# Mutating a nanobody against a CARD domain-containing protein

The surface covered by this nanobody had two parts: a helical face rich in charged side chains, and a loop near the target's C-terminus carrying a proline and two adjacent phenylalanines. The target was a CARD domain-containing protein from Hyloidea. All structures and binding effects described here were predicted, and none was measured.

Target sequence: MGNKARGELKGFRLQLVERCSEPLIKGLIDELIDEKILSDAEMETIIQGNALRADKCRLLIDIVIGKGDKSCNKLLQKIREKDPALSEDLGITDNPKNNNNSTLDLIGSSEPQSFFMA

Starting nanobody: QVQLQESGGGLVQPGGSLRLSCAASGDTSSITSVGWYRQAPGHQRELVAVKFADDGTVYTESVKGRFTISRDNARKMVYLQMNSLKPEDTAVYYCNANEDNDDDDDYYYEDYWGQGTQVTVSS

This is the structural model for those sequences.
């Protein structure tokens, strides 16, 4: 529950979909497979099931958003590492100088980890 | 271990509707998402829809607006309501559940698959 990275990723979504290159998308997928954030089935769907770069990027981002704040933070971290110029242009930083997100009180409390919990 | 059983497939005319069900059993306490994949003969399995523990959903583009994923936590059921069906929706549909034991340690990643239910949309 910290939803800070998730909110940040949602905020960058439109510009990422417009600007992520195909090589960046493939590199991010490879990293997220290594981190066990994406499954092979998800990777196959993103790459093979979508002809357009924008659709690949959109699906990648939306799957990661659904997986939670830690996964979103990893994706943002990997974007900064693999494309620093894009990250700088969009303002994707790991430095919280824009400390608007210093409180976690506004974002819901504990996130359920189990799918079938009531 | 988790077992998944799909039901609700069948033959339907284009424009028709079907509702698929996925019943989960066993130790489901570590499942973090449940979804549907489909596979047509000669094609790779592709994601159709997934629902996450926080109720977020993702759909593949070709089904947006026509398919709806939902769940009943008390019954350990996940559903796929499929409306406005097209011949290209013909496939075996599989329920898929993911178990992610701990993001910080990331020690275990498991996924579980049902045996599938056939959906045929034929004019």
């Amino acid at each position: 529950m910290g939803n800070k990275a998730r909110g940040e990723l949602k905020g960058f979504r439109l510009q990422l979909v417009e600007r992520c290159s195909e090589p960046l998308i493939k590199g991010l997928i490879d990293e997220l497979i290594d981190e066990k954030i994406l499954s092979d089935a998800e990777m196959e769907t993103i790459i093979q099931g979508n002809a357009l770069r924008a659709d690949k990027c959109r699906l990648l981002i939306d799957i990661v958003i659904g997986k939670g704040d830690k996964s979103c933070n990893k994706l943002l971290q990997k974007i900064r590492e693999k494309d620093p110029a894009l990250s700088e242009d969009l303002g994707i930083t790991d430095n919280p100088k824009n400390n608007n997100n210093s409180t976690l009180d506004l974002i819901g409390s504990s996130e359920p980890q189990s799918f079938f919990m009531a | 271990q988790v077992q998944l059983q799909e039901s609700g497939g069948g033959l339907v005319q284009p424009g028709g509707s079907l509702r698929l069900s996925c019943a989960a059993s066993g130790d489901t306490s570590s499942i973090t998402s449940v979804g549907w994949y489909r596979q047509a003969p000669g094609h790779q399995r592709e994601l159709v829809a997934v629902k996450f523990a926080d109720d977020g959903t993702v759909y593949t583009e070709s089904v947006k607006g026509r398919f709806t994923i939902s769940r009943d936590n008390a019954r350990k059921m996940v559903y796929l309501q499929m409306n406005s069906l097209k011949p290209e929706d013909t496939a075996v549909y599989y329920c898929n559940a993911n178990e992610d034991n701990d993001d910080d340690d990331d020690y275990y990643y498991e996924d579980y698959w049902g045996q599938g239910t056939q959906v045929t949309v034929s004019s």

Residues are numbered sequentially along each chain, without an antibody numbering scheme. At the start, the binder's CDR1 and nearby framework gathered around target Phe115 and Phe116, CDR2 lay against the target stretch from Asp62 to Lys67, and CDR3 reached target Lys36 and Ser39. Each step mutated the best binder so far, called the parent, and was compared with it.

1. Ser29 to Asn in CDR1 was paired with Ala53 to Leu in CDR2. The backbone of Ser29 had hydrogen-bonded to target Ser114, while Ala53 only grazed the target loop from Pro112 to Phe115. With these mutations, predicted affinity increased, and the variant became the parent. Leu53 packed against target Pro112, Ser114 and Phe115, and the bond to Ser114 passed to binder Thr28, which left target Phe116. Fuller packing by leucine was a plausible cause, although the two mutations were not separated.

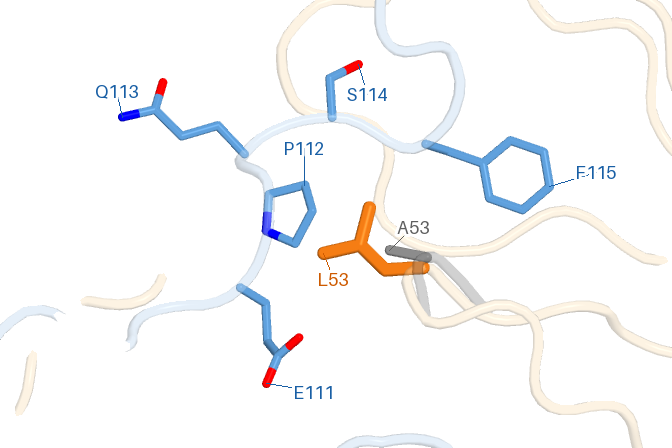
Ala53 to Leu beside target Glu111 to Phe115, with the old side chain in gray, the new one in orange and target residues in blue. These views use one predicted model apiece and draw its polar contacts as dashes; the text follows the consensus of the predictions, so the two can differ.

2. Tyr107 to Lys and Tyr108 to Ser replaced two CDR3 rings. Both had brushed target Lys36, and Tyr107 also skimmed target Glu35, Lys70 and Lys74. In this variant, the binder's modelled hold was about the same, and the parent was kept. Lys107 still brushed target Lys36, and Ser108 had no lasting contact. Neither ring seemed to contribute much in this parent.

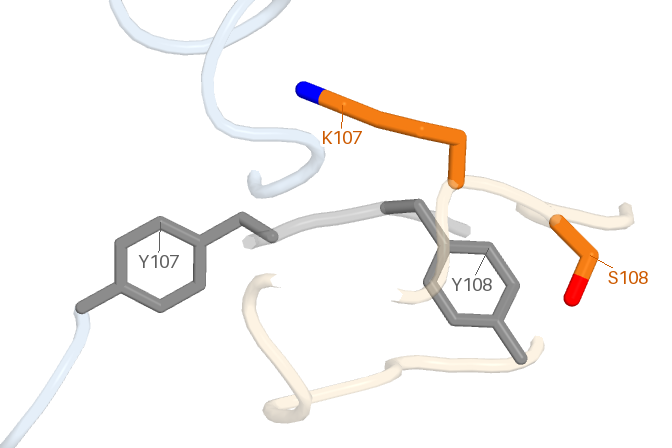
Tyr107 to Lys and Tyr108 to Ser, with the old binder laid onto the new pose and no target residue near enough to draw.

3. Thr32 to Ser in CDR1 came with Asp111 to Glu in CDR3. Thr32 had lightly touched target Phe115, and Asp111 had no regular partner. Once the binder acquired both, the complex was predicted to be less stable, so they were dropped. Ser32 kept the light touch, and Glu111 just reached target Ser39. These small differences did not explain the loss.

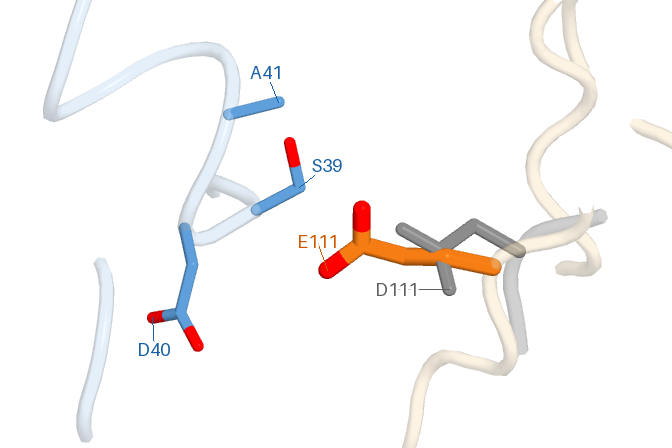
Asp111 to Glu, with target Ser39, Asp40 and Ala41.

4. Leu53 to Trp was made alone, at the CDR2 position resting on target Pro112, Ser114 and Phe115. The prediction was enhanced binding, and Trp53 was carried forward. It lay against target Glu111, Pro112 and Gln113, and binder Thr32 joined it on the proline. Binder Thr28 traded its bond to target Ser114 for packing on Phe116. The broad indole ring probably covered this loop better than leucine, since aromatic faces pair well with proline rings.

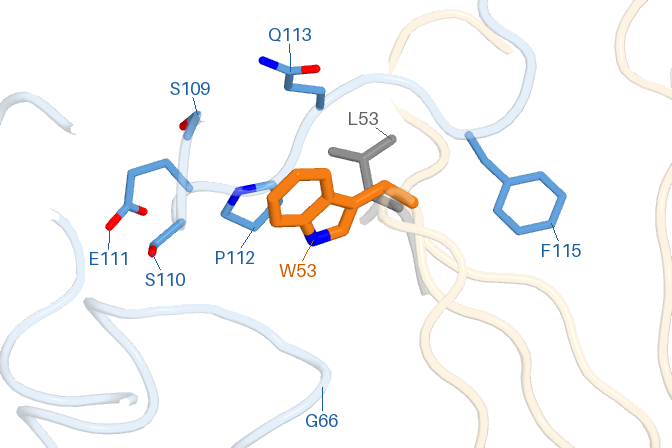
Leu53 to Trp, with target Gly66, Ser109 to Gln113, and Phe115.

5. Trp53 to Asp was combined with Tyr109 to Phe in CDR3. Trp53 had covered target Glu111 to Gln113, and Tyr109 had leaned on target Ile37 and Lys67. In models of the complex, the variant bound far less favorably than the parent and was discarded. It could not be placed reliably, so its contacts were unknown. Replacing a large ring with a negative charge near target Glu111 was a likely problem, though Phe109 may have contributed.

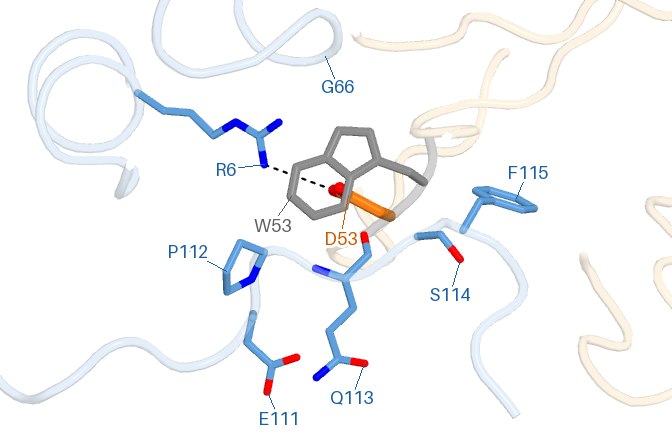
Trp53 to Asp, with target Arg6, Gly66 and Glu111 to Phe115.

6. Tyr108 to Phe and Tyr109 to Pro altered neighbors in CDR3. Tyr108 had rested on target Lys36, and Tyr109 on target Ile37 and Lys67. With this pair, expected affinity decreased, and the parent stayed. Neither new residue held a steady contact. Binder Tyr107 also left target Ile37, and binder Phe52 left target Lys67. Proline restricts the backbone and lacks an amide hydrogen, so it may have reshaped CDR3, but its effect was not isolated.

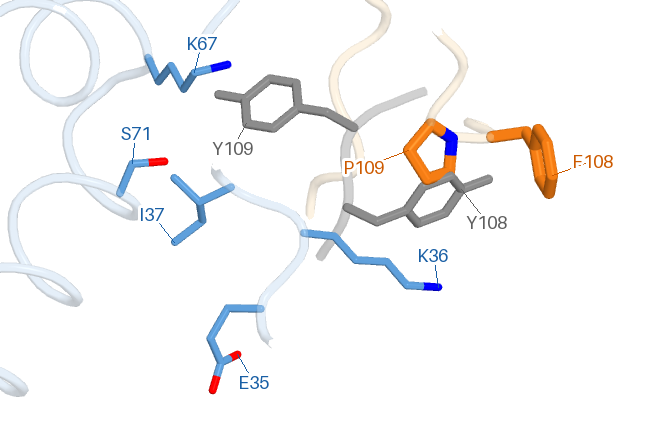
Tyr108 to Phe and Tyr109 to Pro, with target Glu35, Lys36, Ile37, Lys67 and Ser71.

7. Thr32 to Leu changed a single CDR1 residue that sat against target Pro112. In this variant, the binder's predicted hold was far weaker, and Thr32 was retained. Leu32 still met the proline, and binder Trp53 even gained a hydrogen bond to the backbone of target Gly66, so the contacts did not account for the result. One possibility was that short, branched threonine supported the shape of CDR1.

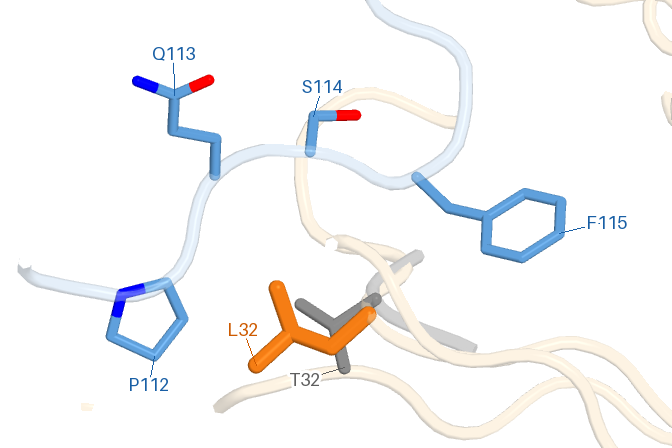
Thr32 to Leu, with target Pro112 to Phe115.

8. Ile31 to Ser in CDR1 accompanied Tyr107 to Ala in CDR3. Ile31 had shared a backbone-to-backbone hydrogen bond with target Phe115, and Tyr107 had packed against target Ile37, Lys70 and Ser71. With both in place, the complex was computed to be much less stable, and neither was kept. Ser31 preserved the bond and met target Phe116, while Ala107 touched only target Lys70. Binder Phe52 and Val58 picked up target Leu59, but contacts from binder Thr32 to target Pro112 and from Phe52 to target Gly66 vanished, as did the bond from binder Leu47 to target Thr45. Such scattered changes suggested that removing bulk had altered how the binder sat.

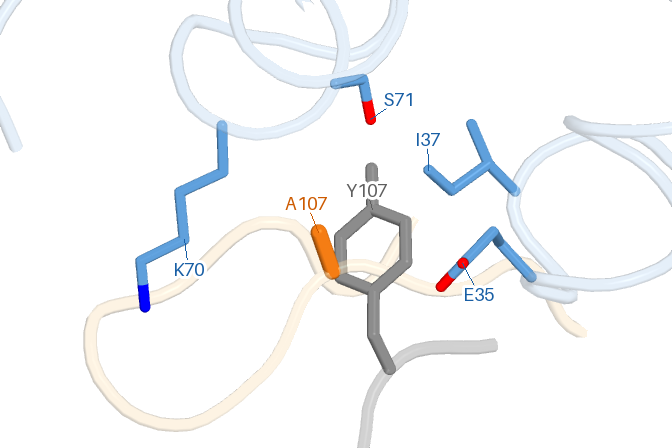
Tyr107 to Ala, with target Glu35, Ile37, Lys70 and Ser71.

9. Trp53 to Asn was joined by Asn98 to Trp in CDR3. Trp53 had lain along target Glu111 to Gln113, whereas Asn98 scarcely reached target Glu42. The predicted result was greatly reduced binding, leaving the parent in place. Asn53 met target Phe115 and Trp98 met target Lys67, while binder Thr32 and Phe52 lost target Pro112 and Lys67, respectively. Uncovering the proline probably hurt, and Trp98 may also have displaced Phe52.

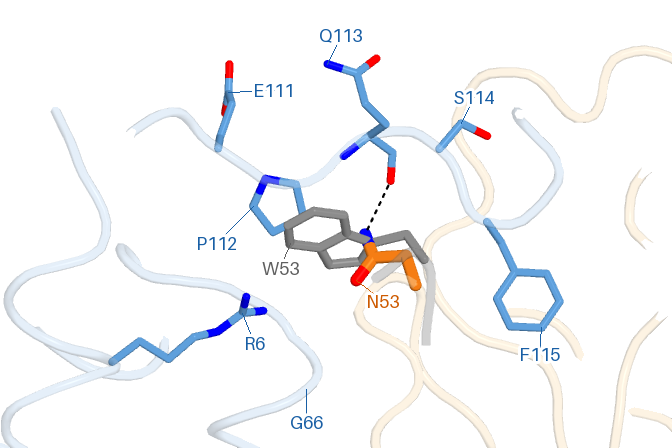
Trp53 to Asn, with target Arg6, Gly66 and Glu111 to Phe115.

10. Ile31 to Ser was tried with Asn98 to Gly. Ile31 had bonded to target Phe115 through its backbone, and Asn98 had grazed target Glu42. In the modelled complex, the variant bound far less favorably than the parent and was set aside. No dependable pose emerged. Both variants containing Ser31 had fared badly, hinting that isoleucine helped position CDR1, although each carried a second mutation.

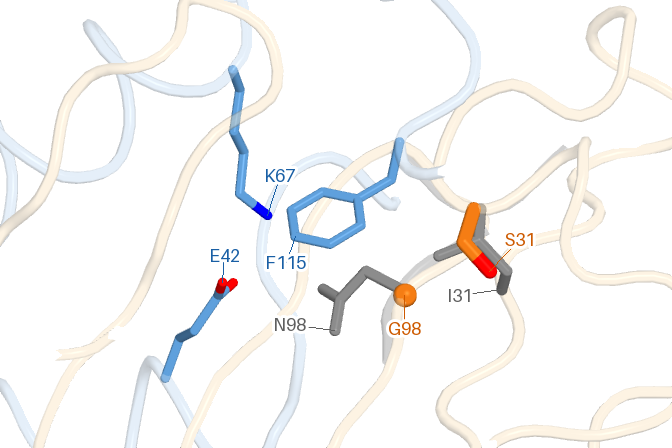
Ile31 to Ser and Asn98 to Gly, with the variant laid onto the earlier design's pose beside target Glu42, Lys67 and Phe115.

11. Asn29 to Gly in CDR1 was paired with Asp100 to Gln in CDR3. The backbone of Asn29 had bonded to target Ser114, and Asp100 had rested on target Pro112. With these mutations, predicted affinity rose, and both entered the parent. Gly29 kept the backbone bond, and Gln100 hydrogen-bonded to the backbone of target Lys67. The gain could have come from that bond, from less charge in a very acidic CDR3, or from glycine's backbone freedom.

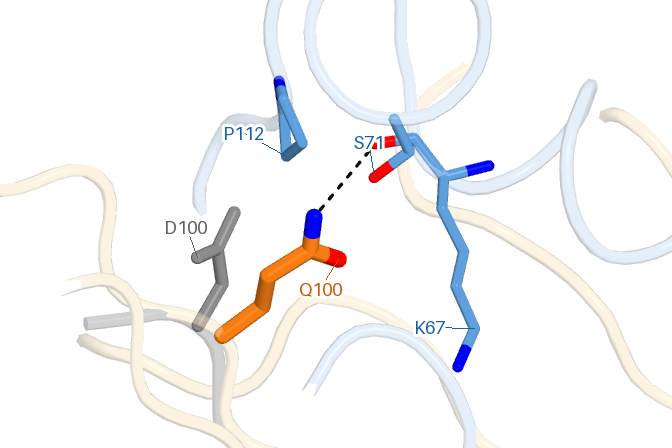
Asp100 to Gln, with target Lys67, Ser71 and Pro112.

12. Trp53 to Ala and Gln100 to Asp restored two starting residues. Trp53 had spanned target Ser110 to Gln113, and Gln100 had bonded to target Lys67. In this variant, the binder's computed hold was far weaker, so the parent stood. Ala53 packed only against target Gln113, and Asp100 hardly touched target Lys67. Binder Thr32 lost target Pro112, and new packing of binder Ile31 on target Phe115 and Phe116 apparently could not make up for these losses.

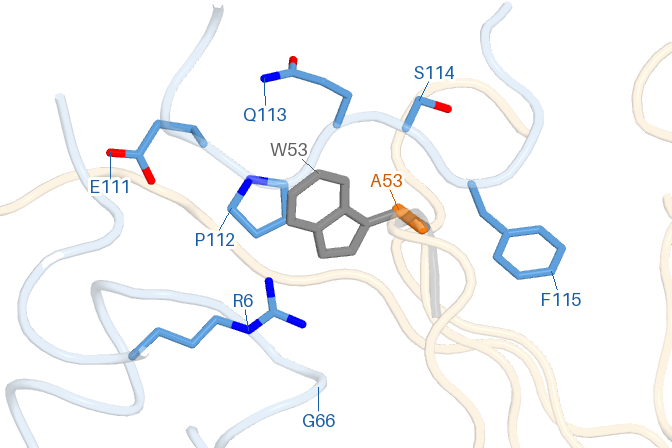
Trp53 to Ala, with target Arg6, Gly66 and Glu111 to Phe115.

13. Thr28 to Asp and Phe52 to Arg added charges to CDR1 and CDR2. Thr28 had skimmed target Ser114 and Phe116, and Phe52 had lain on target Gly66. Once the binder carried both, the complex was expected to be much less stable, and they were dropped. The pose shifted, with Asp28 on target Phe116 and Arg52 on target Leu59. Binder Tyr37 gained hydrogen bonds to target Ala41 and Thr45, but binder Gln44 and Leu47 lost theirs to target Gln48 and Thr45, and binder Thr32 left target Pro112. A flat ring may have suited the exposed backbone at the glycine better than arginine did, though Asp28 could have shared the blame.

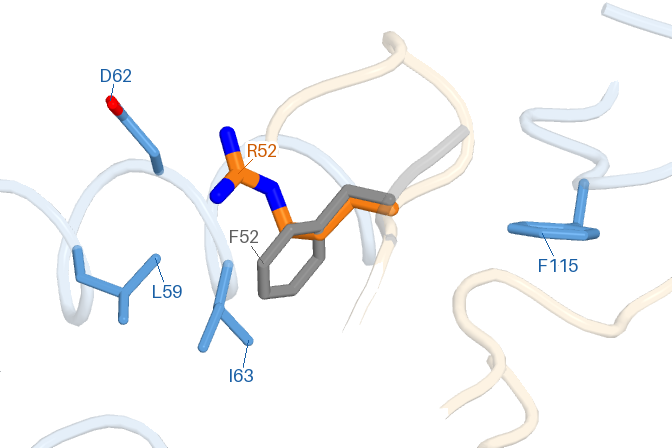
Phe52 to Arg, with the old binder laid onto the new pose beside target Leu59, Asp62, Ile63 and Phe115.

14. Trp53 to Ala was combined with Tyr109 to Phe. Trp53 had covered target Ser110 to Gln113, while Tyr109 had packed against target Lys36 and Ser39 and hydrogen-bonded to Glu42. The prediction was reduced binding, and the parent was retained. Phe109 kept the packing but lacked the hydroxyl for the bond, and Ala53 reached only target Pro112 and Gln113. Binder Ile31 and Thr32 responded as in step 12, and binder Phe52 gained target Ile63. Either the missing indole or the missing hydroxyl could have caused the decline.

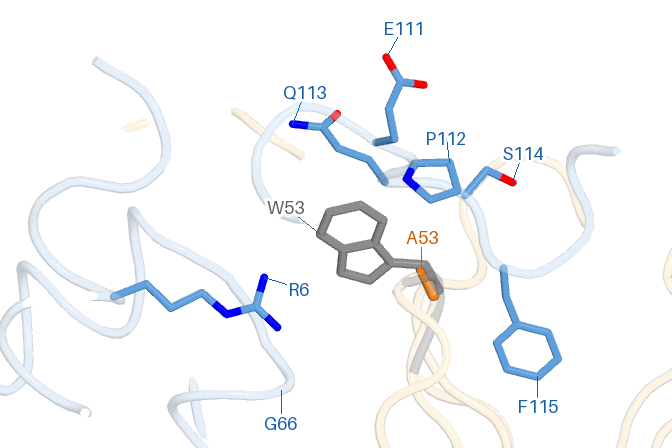
Trp53 to Ala, shown with target Arg6, Gly66 and Glu111 to Phe115.

15. Ile31 to Asn came with Tyr109 to Asp. Ile31 had made its backbone bond to target Phe115, and Tyr109 had engaged target Lys36, Ser39 and Glu42. As modelled, the variant bound far less favorably than the parent and was not kept. Its placement was too uncertain to read contacts from. Asp109 might have been repelled by target Glu42, and a polar residue at position 31 might again have unsettled CDR1.

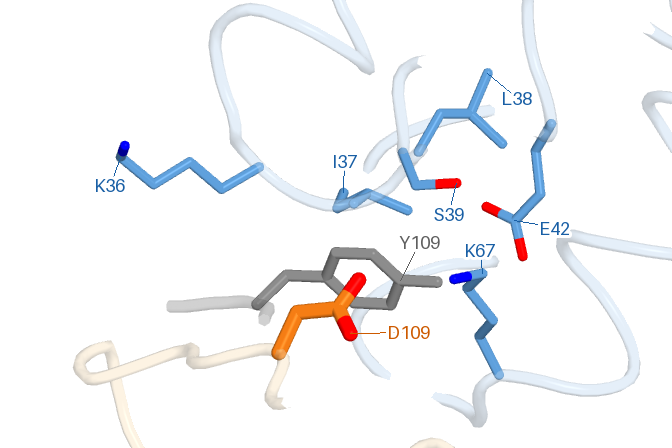
Tyr109 to Asp, with target Lys36 to Ser39, Glu42 and Lys67.

16. Ser33 to Phe in CDR1 accompanied Tyr107 to Thr in CDR3. Ser33 had brushed target Phe115, while Tyr107 had packed against target Lys36 and Ile37 and bonded to Ser71. With this pair, predicted affinity increased, and the variant became the parent. Phe33 lay against target Lys67 and Thr107 against target Lys70, and binder Asp106 formed a salt bridge with target Lys74. Binder Tyr109 exchanged its packing on target Lys36 and Ser39 for hydrogen bonds to the backbones of target Lys36 and Lys67. The new ring may have suited lysine's long hydrocarbon stem, and the smaller threonine may have let CDR3 settle, but neither was tried alone.

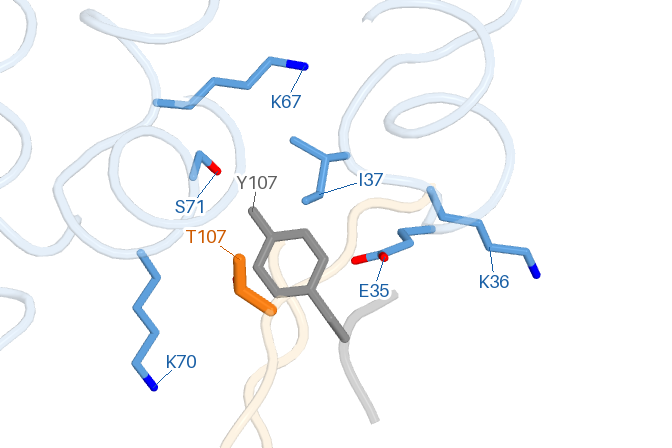
Tyr107 to Thr, with target Glu35, Lys36, Ile37, Lys67, Lys70 and Ser71.

The design from step 16 was the best overall, with a confidently modelled interface and far better predicted binding than the start. Its net mutations were Ser29 to Gly, Ser33 to Phe, Ala53 to Trp, Asp100 to Gln and Tyr107 to Thr.

Final nanobody: QVQLQESGGGLVQPGGSLRLSCAASGDTGSITFVGWYRQAPGHQRELVAVKFWDDGTVYTESVKGRFTISRDNARKMVYLQMNSLKPEDTAVYYCNANEQNDDDDDTYYEDYWGQGTQVTVSS

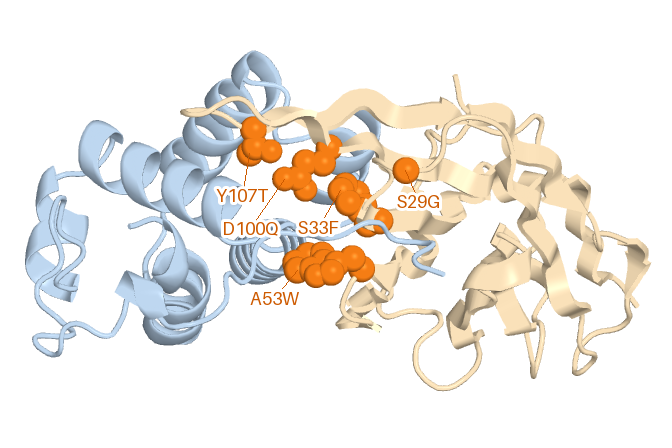
The whole final complex, with the target in pale blue, the binder in pale orange and the side chains that differ from the start as orange spheres.

On the target's loop, the predictions favored a large aromatic side chain at binder position 53, lying over target Pro112. Tryptophan there was the only gain traced to a single mutation. Target Phe115 and Phe116 were enclosed by binder Ala24, Val34 and Val78 and by longer side chains such as Lys51, Arg71 and Lys76, none of which was varied. Binder positions 29 and 31 supplied backbone hydrogen bonds, and the favored CDR1 combined Gly29 with Ile31 and Thr32.

On the helical face, the predictions favored a binder with phenylalanines at 33 and 52 around target Gly66 and Lys67, and a tyrosine at 109 that could both pack and hydrogen-bond. That binder also had neutral Gln100 and small Thr107, with Asp54, Asp102 and Asp106 opposite target Arg6, Lys70 and Lys74. The predictions argued against leucine at 32 and, less certainly because these mutations came in pairs, against polar residues at 31, arginine at 52, small or acidic residues at 53, and replacing Tyr109.